# Reading a nanobody interface with an XRE family regulator

The starting design is a 126-residue nanobody (VHH) modelled against an XRE family transcriptional regulator from Macrococcus, possibly just one domain of that protein.

Target sequence: MKKERYVKLRVALEERGIKHKEVADLIDVTVGTFSQKINRNKSNFTIDEAAAIAKHLNVTIDELFSD

Starting design: QVQLVESGGGSVQAGGSLRLSCAASGNTNSIAVMGWFRQAPGKEREGVAALHTVTGRTYYADSVKGRFTVSLDNAKNTVYLQMNSLKPEDTALYYCAARRAGFRGNELDPSNISYWGQGTQVTVSA

In silico complex, binder last:
């Protein structure tokens, strides 16, 4: 089954003015690695990374990472 | 909008131990790195130890490796510095420090720090 890119996460970041490099730094990855993860390009977020991002944005994991 | 409050400083004899604590409050969800810096009289502030708050990766100045341990209690937003085998050369004002997510730089470079505590004095007598 084809998995969608994390559109809710991308929109949430845009709405808050939060740059991808900020989130990459937050989860201790490069900006390139973050781009692969948010686009589901042979990469994904770990549960710990998703939890840290959700906490940073003060929302639930489901609000960012579910369909 | 982050406040850092240090505690645990004091005077000890060489070879002794101290444990510093730093409680963070405010908008701590934006903090990527927490750590400790120190400044001796007449010297520049230097990085001692730091850790990444999500991955737990640690960073140490060469002068303290094997003697000092930085750790984090995420539930309390509190970073600790366990200082063992203290030497007179460790005498300094120790500052808690935090860096916001966004800028990736040397974790022990004071110019990259977003928030500073007031400092707690550590004095090691011979």
């Amino acid at each position: 089954m084809k998995k969608e890119r994390y559109v809710k996460l991308r929109v949430a970041l845009e709405e808050r003015g939060i740059k991808h490099k900020e989130v990459a730094d937050l989860i201790d990855v490069t900006v390139g690695t973050f781009s692969q993860k948010i686009n589901r390009n042979k990469s994904n977020f770990t549960i710990d990374e998703a939890a840290a991002i959700a906490k940073h944005l003060n929302v639930t994991i489901d609000e960012l990472f579910s369909d | 909008q982050v406040q850092l409050v240090e505690s645990g400083g004091g005077s000890v004899q060489a070879g002794g131990s101290l444990r510093l604590s730093c409680a963070a409050s405010g908008n701590t969800n934006s903090i990527a790195v927490m750590g400790w810096f120190r400044q001796a009289p007449g010297k520049e502030r230097e990085g001692v130890a730091a850790l990444h708050t999500v991955t737990g990766r640690t960073y140490y100045a060469d002068s303290v490796k094997g003697r000092f341990t930085v750790s984090l209690d995420n539930a309390k937003n509190t970073v600790y510095l366990q200082m063992n085998s203290l030497k007179p050369e460790d005498t300094a004002l120790y500052y808690c420090a935090a860096r916001r997510a966004g800028f990736r730089g040397n974790e022990l470079d004071p110019s990259n720090i977003s928030y500073w505590g007031q400092g707690t004095q550590v004095t090691v007598s011979a």

Residues are numbered sequentially along each chain, with no antibody numbering scheme. All structures and effects described here are computed predictions, and none has been confirmed by experiment.

The nanobody sits over the end of a target helix, which carries Asp25, Leu26 and Ile27, and the following loop, which carries Asp28 and Val29. In the binder's CDR2, His52 hydrogen bonds to the backbone of target Asp25 and Leu26, while Thr55 hydrogen bonds to Asp28 and Arg57 forms a salt bridge with it. Binder Val54 rests against target Ala52.

In CDR3, Arg99 pairs with target Asp25, Ala101 lies against Leu26, and the Gly102 backbone hydrogen bonds to Asp25. Binder Arg104 reaches both aspartates and the Val29 backbone. In CDR1, Asn29 meets target Lys55 and His56.

Each step makes substitutions in the reference, the best design so far, and is compared with it.

## Step 1: S30G/R57K

S30G/R57K reduces predicted binding. In the reference, binder Ser30 only grazes target His56, and Arg57 forms a salt bridge with target Asp28. The variant cannot be placed with confidence. Lysine keeps the charge but has less reach than arginine, and glycine may loosen CDR1, so either could be responsible. The starting design remains the reference.

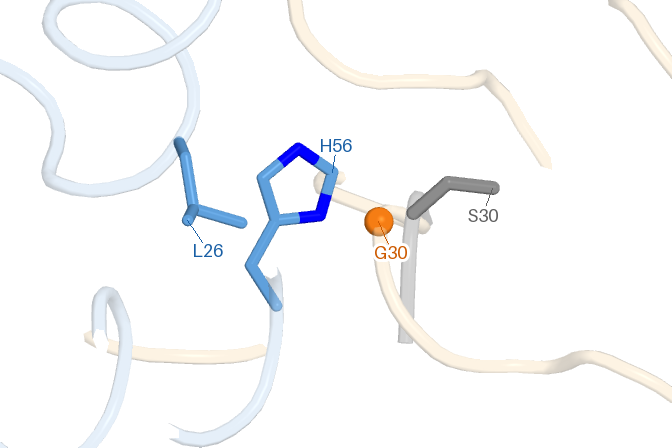
S30G near target Leu26 and His56, with the old side chain in gray, the new one in orange and target residues in blue. Each close-up shows one of several predicted models, with close polar atoms joined by dashes; some don't hold up in repeat predictions, and the text doesn't count them.

## Step 2: R57H

With R57H alone, predicted binding is again reduced. The binding mode becomes uncertain without the arginine that paired with target Asp28. Histidine is shorter and mostly neutral, so this starting interface probably misses the positive charge. The substitution is dropped.

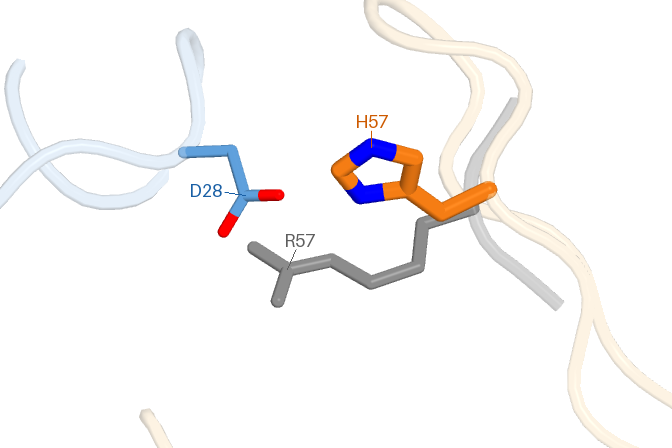
R57H beside target Asp28.

## Step 3: T55D

T55D greatly reduces predicted binding. Binder Thr55 hydrogen bonds to target Asp28 and lies against it, whereas the aspartate variant has no reliable placement. A likely explanation is that a hydrogen bond donor gives way to a negative charge facing another negative charge. Thr55 stays.

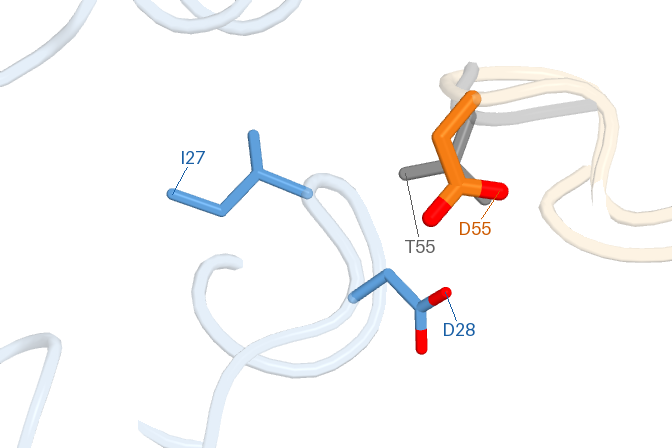
T55D, overlaid on the earlier design's pose, near target Ile27 and Asp28.

## Step 4: Y59L/G102Q

Y59L/G102Q leaves predicted binding essentially unchanged. Binder Tyr59 only brushes target Asp28, and leucine makes no lasting contact. Gln102 keeps glycine's hydrogen bond to target Asp25, which comes from the backbone and needs no particular side chain. Nearby, binder Arg104 loses its salt bridge with Asp25 but settles against target Val29. Neither substitution is carried forward.

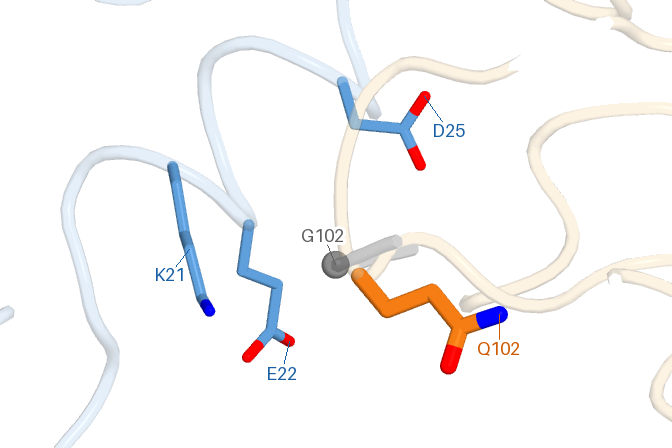
G102Q near target Lys21, Glu22 and Asp25.

## Step 5: G102L

Predicted binding is reduced by G102L. The reference's backbone hydrogen bond to target Asp25 can no longer be followed, because the pose is uncertain. Since glutamine was tolerated in step 4, size alone is a poor explanation. A branched, nonpolar side chain may be less suited to this charged surface. Gly102 is retained.

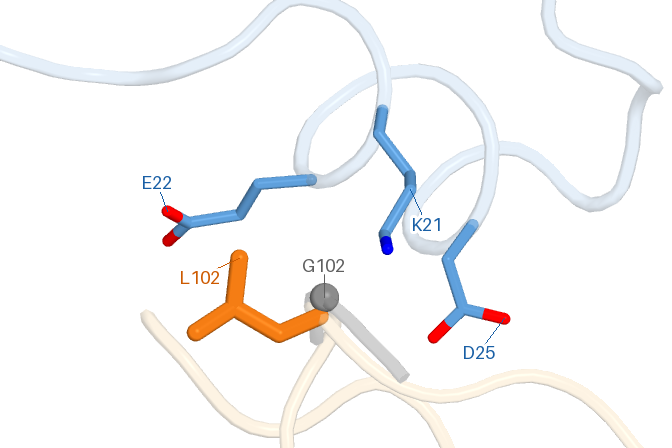
G102L near target Lys21, Glu22 and Asp25.

## Step 6: H52R/R57H

H52R/R57H greatly improves predicted binding. Binder His52 hydrogen bonded to the backbone of target Asp25 and Leu26 and lay against Ile27 and Asp28. Arg52 keeps the Asp25 backbone bond and the packing on Asp28, and adds salt bridges to both aspartates. His57 holds target Asp28 by a hydrogen bond in place of a salt bridge.

Because R57H alone was unfavorable, the gain most likely comes from Arg52, whose broad, charged guanidinium group can span neighboring carboxylates. This design becomes the reference.

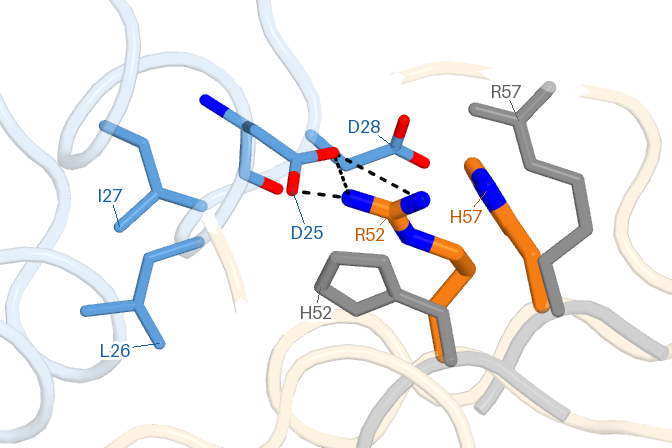
H52R/R57H with target Asp25, Leu26, Ile27 and Asp28.

## Step 7: Y59F/R104F

Y59F/R104F reduces predicted binding. At binder position 59, phenylalanine loses tyrosine's faint contact with target Asp28. Arg104 formed salt bridges with target Asp25 and Asp28 and a hydrogen bond to the Val29 backbone, whereas Phe104 simply rests on Lys21 and Asp25. An aromatic ring may fit this polar patch poorly, though its effect cannot be separated from that of Y59F. Both are discarded.

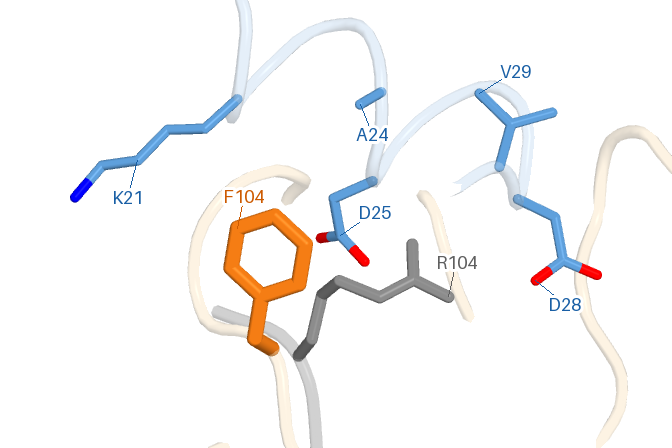
R104F near target Lys21, Asp25, Asp28 and Val29.

## Step 8: R52L/V54T

Predicted binding is sharply reduced with R52L/V54T, and no dependable pose emerges. Leucine cannot reproduce the salt bridges from binder Arg52 to target Asp25 and Asp28. Threonine brings a hydroxyl to where binder Val54 nestled against the nonpolar target residues Leu26, Ile27 and Ala52. Both changes are plausible mismatches, and the reference stands.

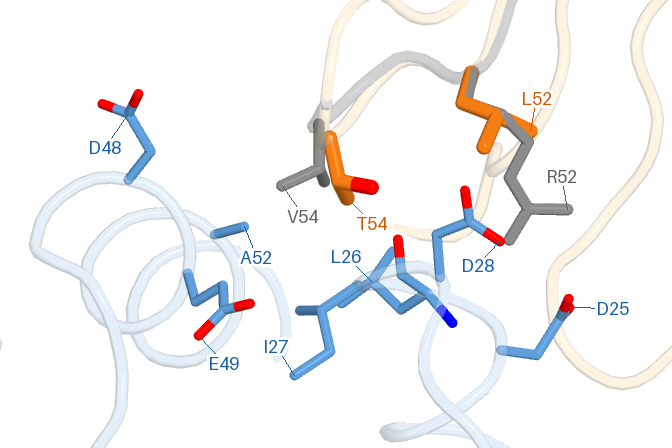
R52L/V54T, overlaid on the earlier design's pose, near target Asp25, Leu26, Ile27, Asp28 and Ala52.

## Step 9: R104I

R104I improves predicted binding. Binder Arg104 engaged target Asp25, Asp28 and the Val29 backbone, yet Ile104 has no persistent contact with the target. The contacts do not explain the gain. It does suggest that, with Arg52 serving both aspartates, an arginine at 104 is dispensable in this design. The new reference carries H52R/R57H/R104I.

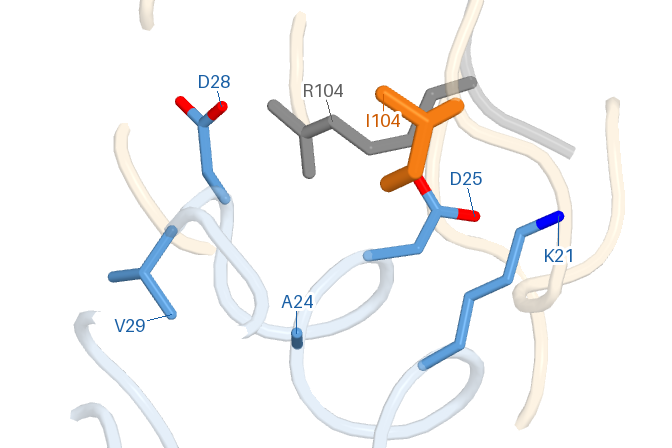
R104I near target Lys21, Asp25, Asp28 and Val29.

## Step 10: T55S

T55S greatly reduces predicted binding. Binder Thr55 both hydrogen bonds to target Asp28 and presses against it, while the serine variant cannot be confidently positioned. Serine keeps the hydroxyl and lacks only a methyl group. Together with step 3, this suggests that threonine's branched shape matters as well as its polarity, perhaps by orienting the hydroxyl. Thr55 is kept.

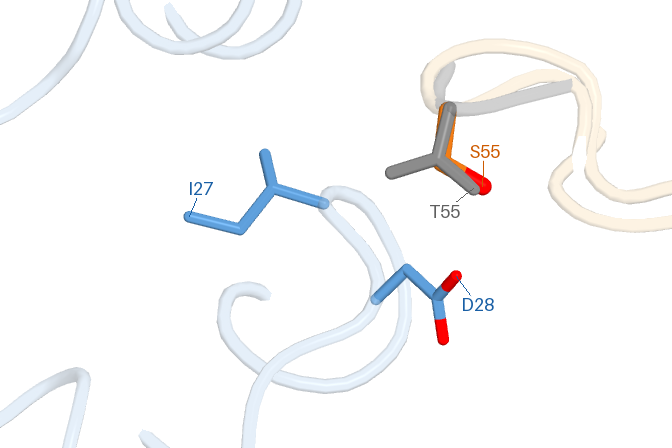
T55S, overlaid on the earlier design's pose, near target Ile27 and Asp28.

## Step 11: A32E/A101M

A32E/A101M brings a large reduction in predicted binding and an unresolved pose. In the reference, binder Ala32 sits just within reach of target Asp25 and Leu26, and Ala101 lies against Leu26. Glutamate may be repelled by Asp25, and either longer side chain could crowd the helix. Both alanines stay.

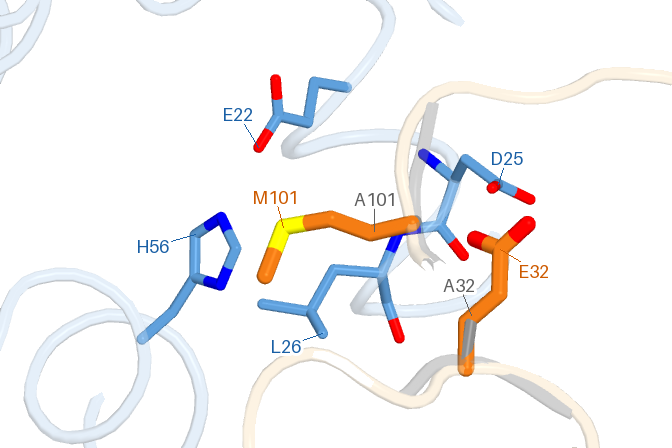
A32E/A101M, overlaid on the earlier design's pose, near target Glu22, Asp25, Leu26 and His56.

## Step 12: R99G/I104Y

With R99G/I104Y, predicted binding is greatly reduced. Binder Arg99 formed a salt bridge with target Asp25, while Ile104 had no stable contact to lose. The variant's placement is unreliable. Removing the arginine is a natural suspect, since glycine offers no charge and may loosen CDR3, but the bulky tyrosine could also contribute. Neither is adopted.

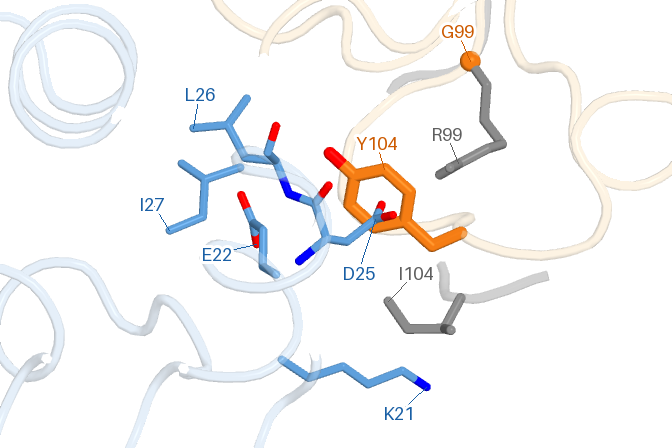
R99G/I104Y, overlaid on the earlier design's pose, near target Lys21, Glu22, Asp25 and Leu26.

## Step 13: F103Y/I104S/I113Y

F103Y/I104S/I113Y also greatly reduces predicted binding. Binder Tyr103 keeps the backbone hydrogen bond that Phe103 made to target Asp25, and positions 104 and 113 have no consistent target contact before or after. The one visible loss is a hydrogen bond from binder Ser30 to target His56. These contacts hardly account for so large an effect, which may involve a change in the shape of CDR3. The reference holds.

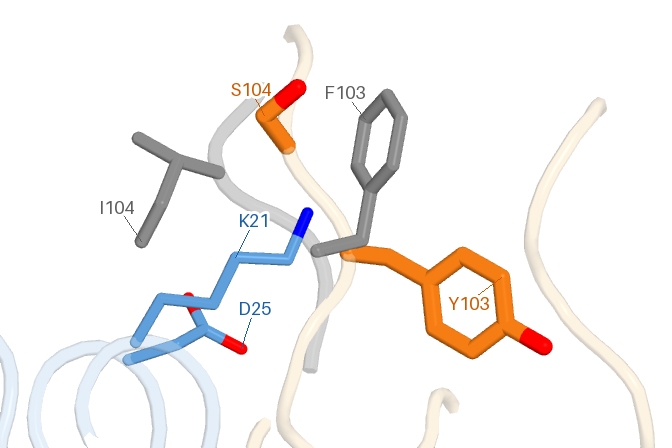
F103Y/I104S near target Lys21 and Asp25.

## Step 14: R52K

Predicted binding is reduced when R52K is made on its own. Binder Lys52 still forms salt bridges with target Asp25 and Asp28 and still lies against Asp28, but it lacks arginine's hydrogen bond to the Asp25 backbone. Charge therefore seems to be only part of the requirement, with the guanidinium group's spread of hydrogen bond donors supplying the rest. Arg52 remains.

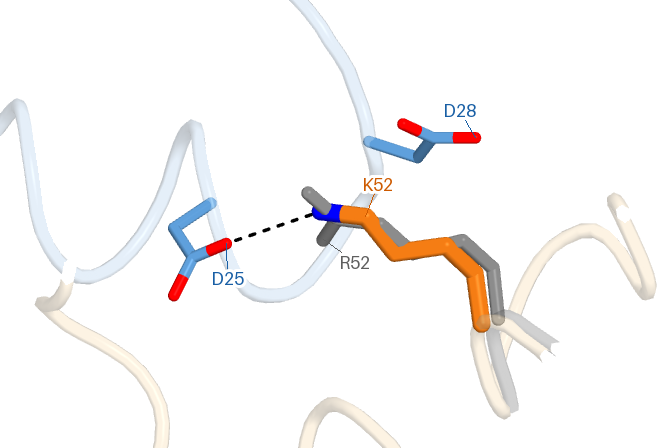
R52K with target Asp25 and Asp28.

## Step 15: N29K/A32S/I104L

N29K/A32S/I104L strongly reduces predicted binding and leaves the pose in doubt. Binder Asn29 lay against target Lys55 and hydrogen bonded to its backbone, so a lysine here could introduce repulsion between like charges. Binder Ala32 was only marginally in contact with target Asp25 and Leu26, and Ile104 made no steady contact. No single substitution can be blamed, and all are dropped.

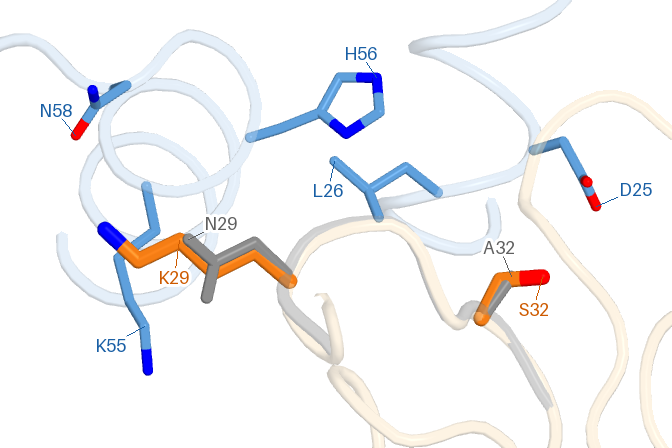
N29K/A32S, overlaid on the earlier design's pose, near target Asp25, Leu26, Lys55 and His56.

## Step 16: I31R/V54E/G102A

A large reduction in predicted binding follows I31R/V54E/G102A, again without a trustworthy pose. Binder Ile31 skimmed target Leu26, Val54 lay against Ile27 and Ala52, and the Gly102 backbone bonded to Asp25. Glutamate at 54 would put a charge on a nonpolar patch, close to target Asp48 and Glu49. That reading agrees with step 8, although Val54 is not changed alone in either case. The reference is retained.

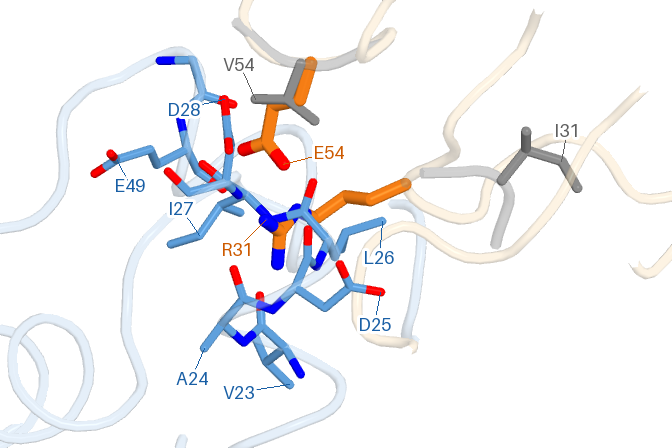
I31R/V54E, overlaid on the earlier design's pose, near target Leu26, Ile27, Asp48 and Glu49.

## Step 17: H57R/F103D/I104R

H57R/F103D/I104R improves predicted binding. Binder Arg57 turns histidine's hydrogen bond with target Asp28 back into a salt bridge, and Arg104 also pairs with Asp28, where isoleucine made no lasting contact. Phe103 offered a backbone hydrogen bond to target Asp25, whereas Asp103 forms a salt bridge with target Lys21.

Each new side chain meets an opposite charge, and the credit cannot be divided among them. Asp103 may also offset the cluster of binder arginines, which could explain why Arg104 fits here although replacing it helped in step 9. This design becomes the reference.

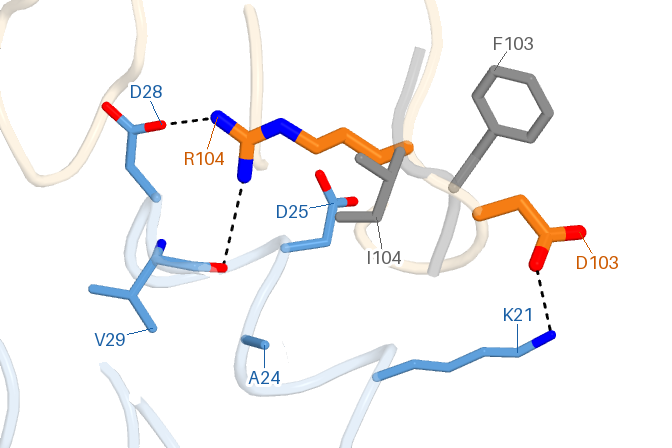
F103D/I104R near target Lys21, Asp25, Asp28 and Val29.

## Step 18: R104K

R104K reduces predicted binding. Binder Arg104 formed a salt bridge with target Asp28, but Lys104 instead lies along Asp25 and hydrogen bonds to the Val29 backbone. Binder Ala32 also loses its contact with Asp25. In this design, arginine's reach and geometry appear to suit Asp28 better than lysine's, and Arg104 is kept.

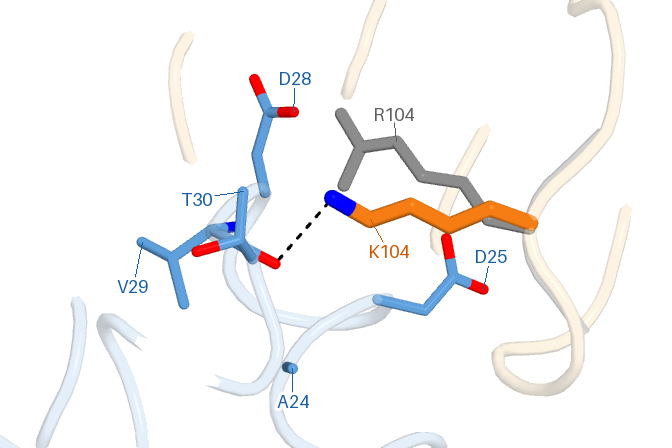
R104K near target Asp25, Asp28 and Val29.

## Step 19: A101V/D103E/R104Y

With A101V/D103E/R104Y, predicted binding is greatly reduced. Binder Val101 extends alanine's contact with target Leu26 to Glu22 and Asp25. However, Glu103 loses the salt bridge with target Lys21 and only grazes Asp25, while Tyr104 gives up the one with Asp28 to rest on Lys21 and Asp25. Binder Ala32 again slips off Asp25. The added packing apparently cannot compensate for the lost charge pairs, so the reference stands.

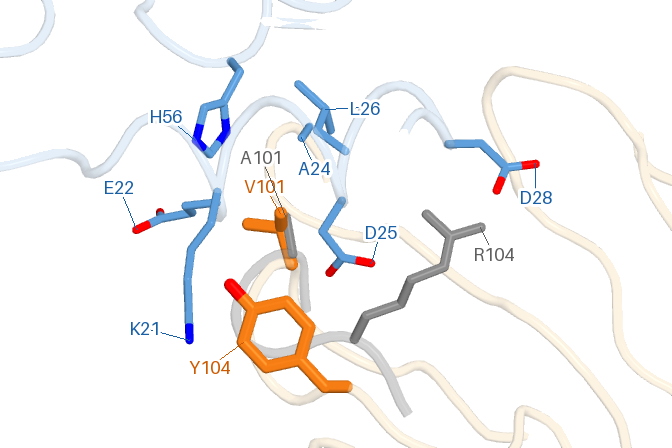
A101V/R104Y near target Lys21, Glu22, Asp25, Leu26 and Asp28.

## The final design

The best design overall comes from step 17. Positions 57 and 104 have returned to arginine, so it differs from the start only by H52R/F103D. Its predicted binding is greatly improved over the starting design, and its interface is modelled with confidence.

Final sequence: QVQLVESGGGSVQAGGSLRLSCAASGNTNSIAVMGWFRQAPGKEREGVAALRTVTGRTYYADSVKGRFTVSLDNAKNTVYLQMNSLKPEDTALYYCAARRAGDRGNELDPSNISYWGQGTQVTVSA

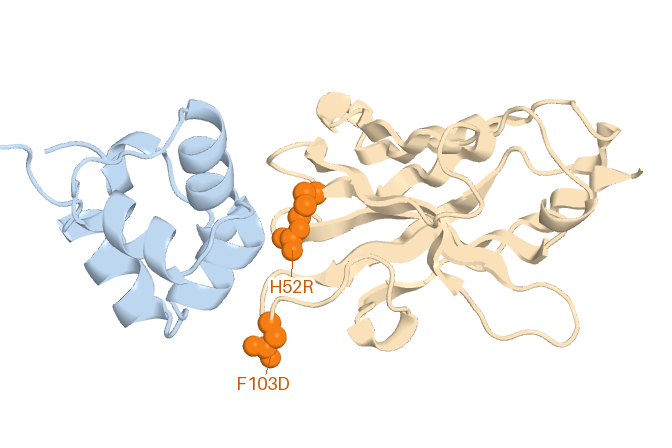
The whole final complex, with the target in pale blue, the binder in pale orange and side chains that differ from the start as orange spheres.

## What this target wants from a binder

The predictions favor positive charge arranged around target Asp25 and Asp28. Binder Arg52 is central, spanning both and bonding to the Asp25 backbone, while Arg99 pairs with Asp25 and Arg57 with Asp28. Position 104 depends on context: isoleucine is preferred in one design, and arginine beats lysine in the final one. Aspartate at 103 complements target Lys21, though its contribution is never isolated.

Around these charges, the predictions favor a close fit from compact side chains. Binder position 55 wants threonine against target Asp28, with even serine falling short. Less direct evidence supports nonpolar Val54 against target Ile27 and Ala52, and small Ala32 and Ala101 against Asp25 and Leu26. Binder Asn29 and Ser30 cover the edge at target Lys55 and His56.

The predictions argue against an acidic side chain facing target Asp28, leucine at binder position 102, and lysine as a stand-in for arginine at 52 or 104. More tentatively, since these changes come only in combination, they also disfavor an aromatic ring at 104, polar residues at 54 and positive charge facing target Lys55.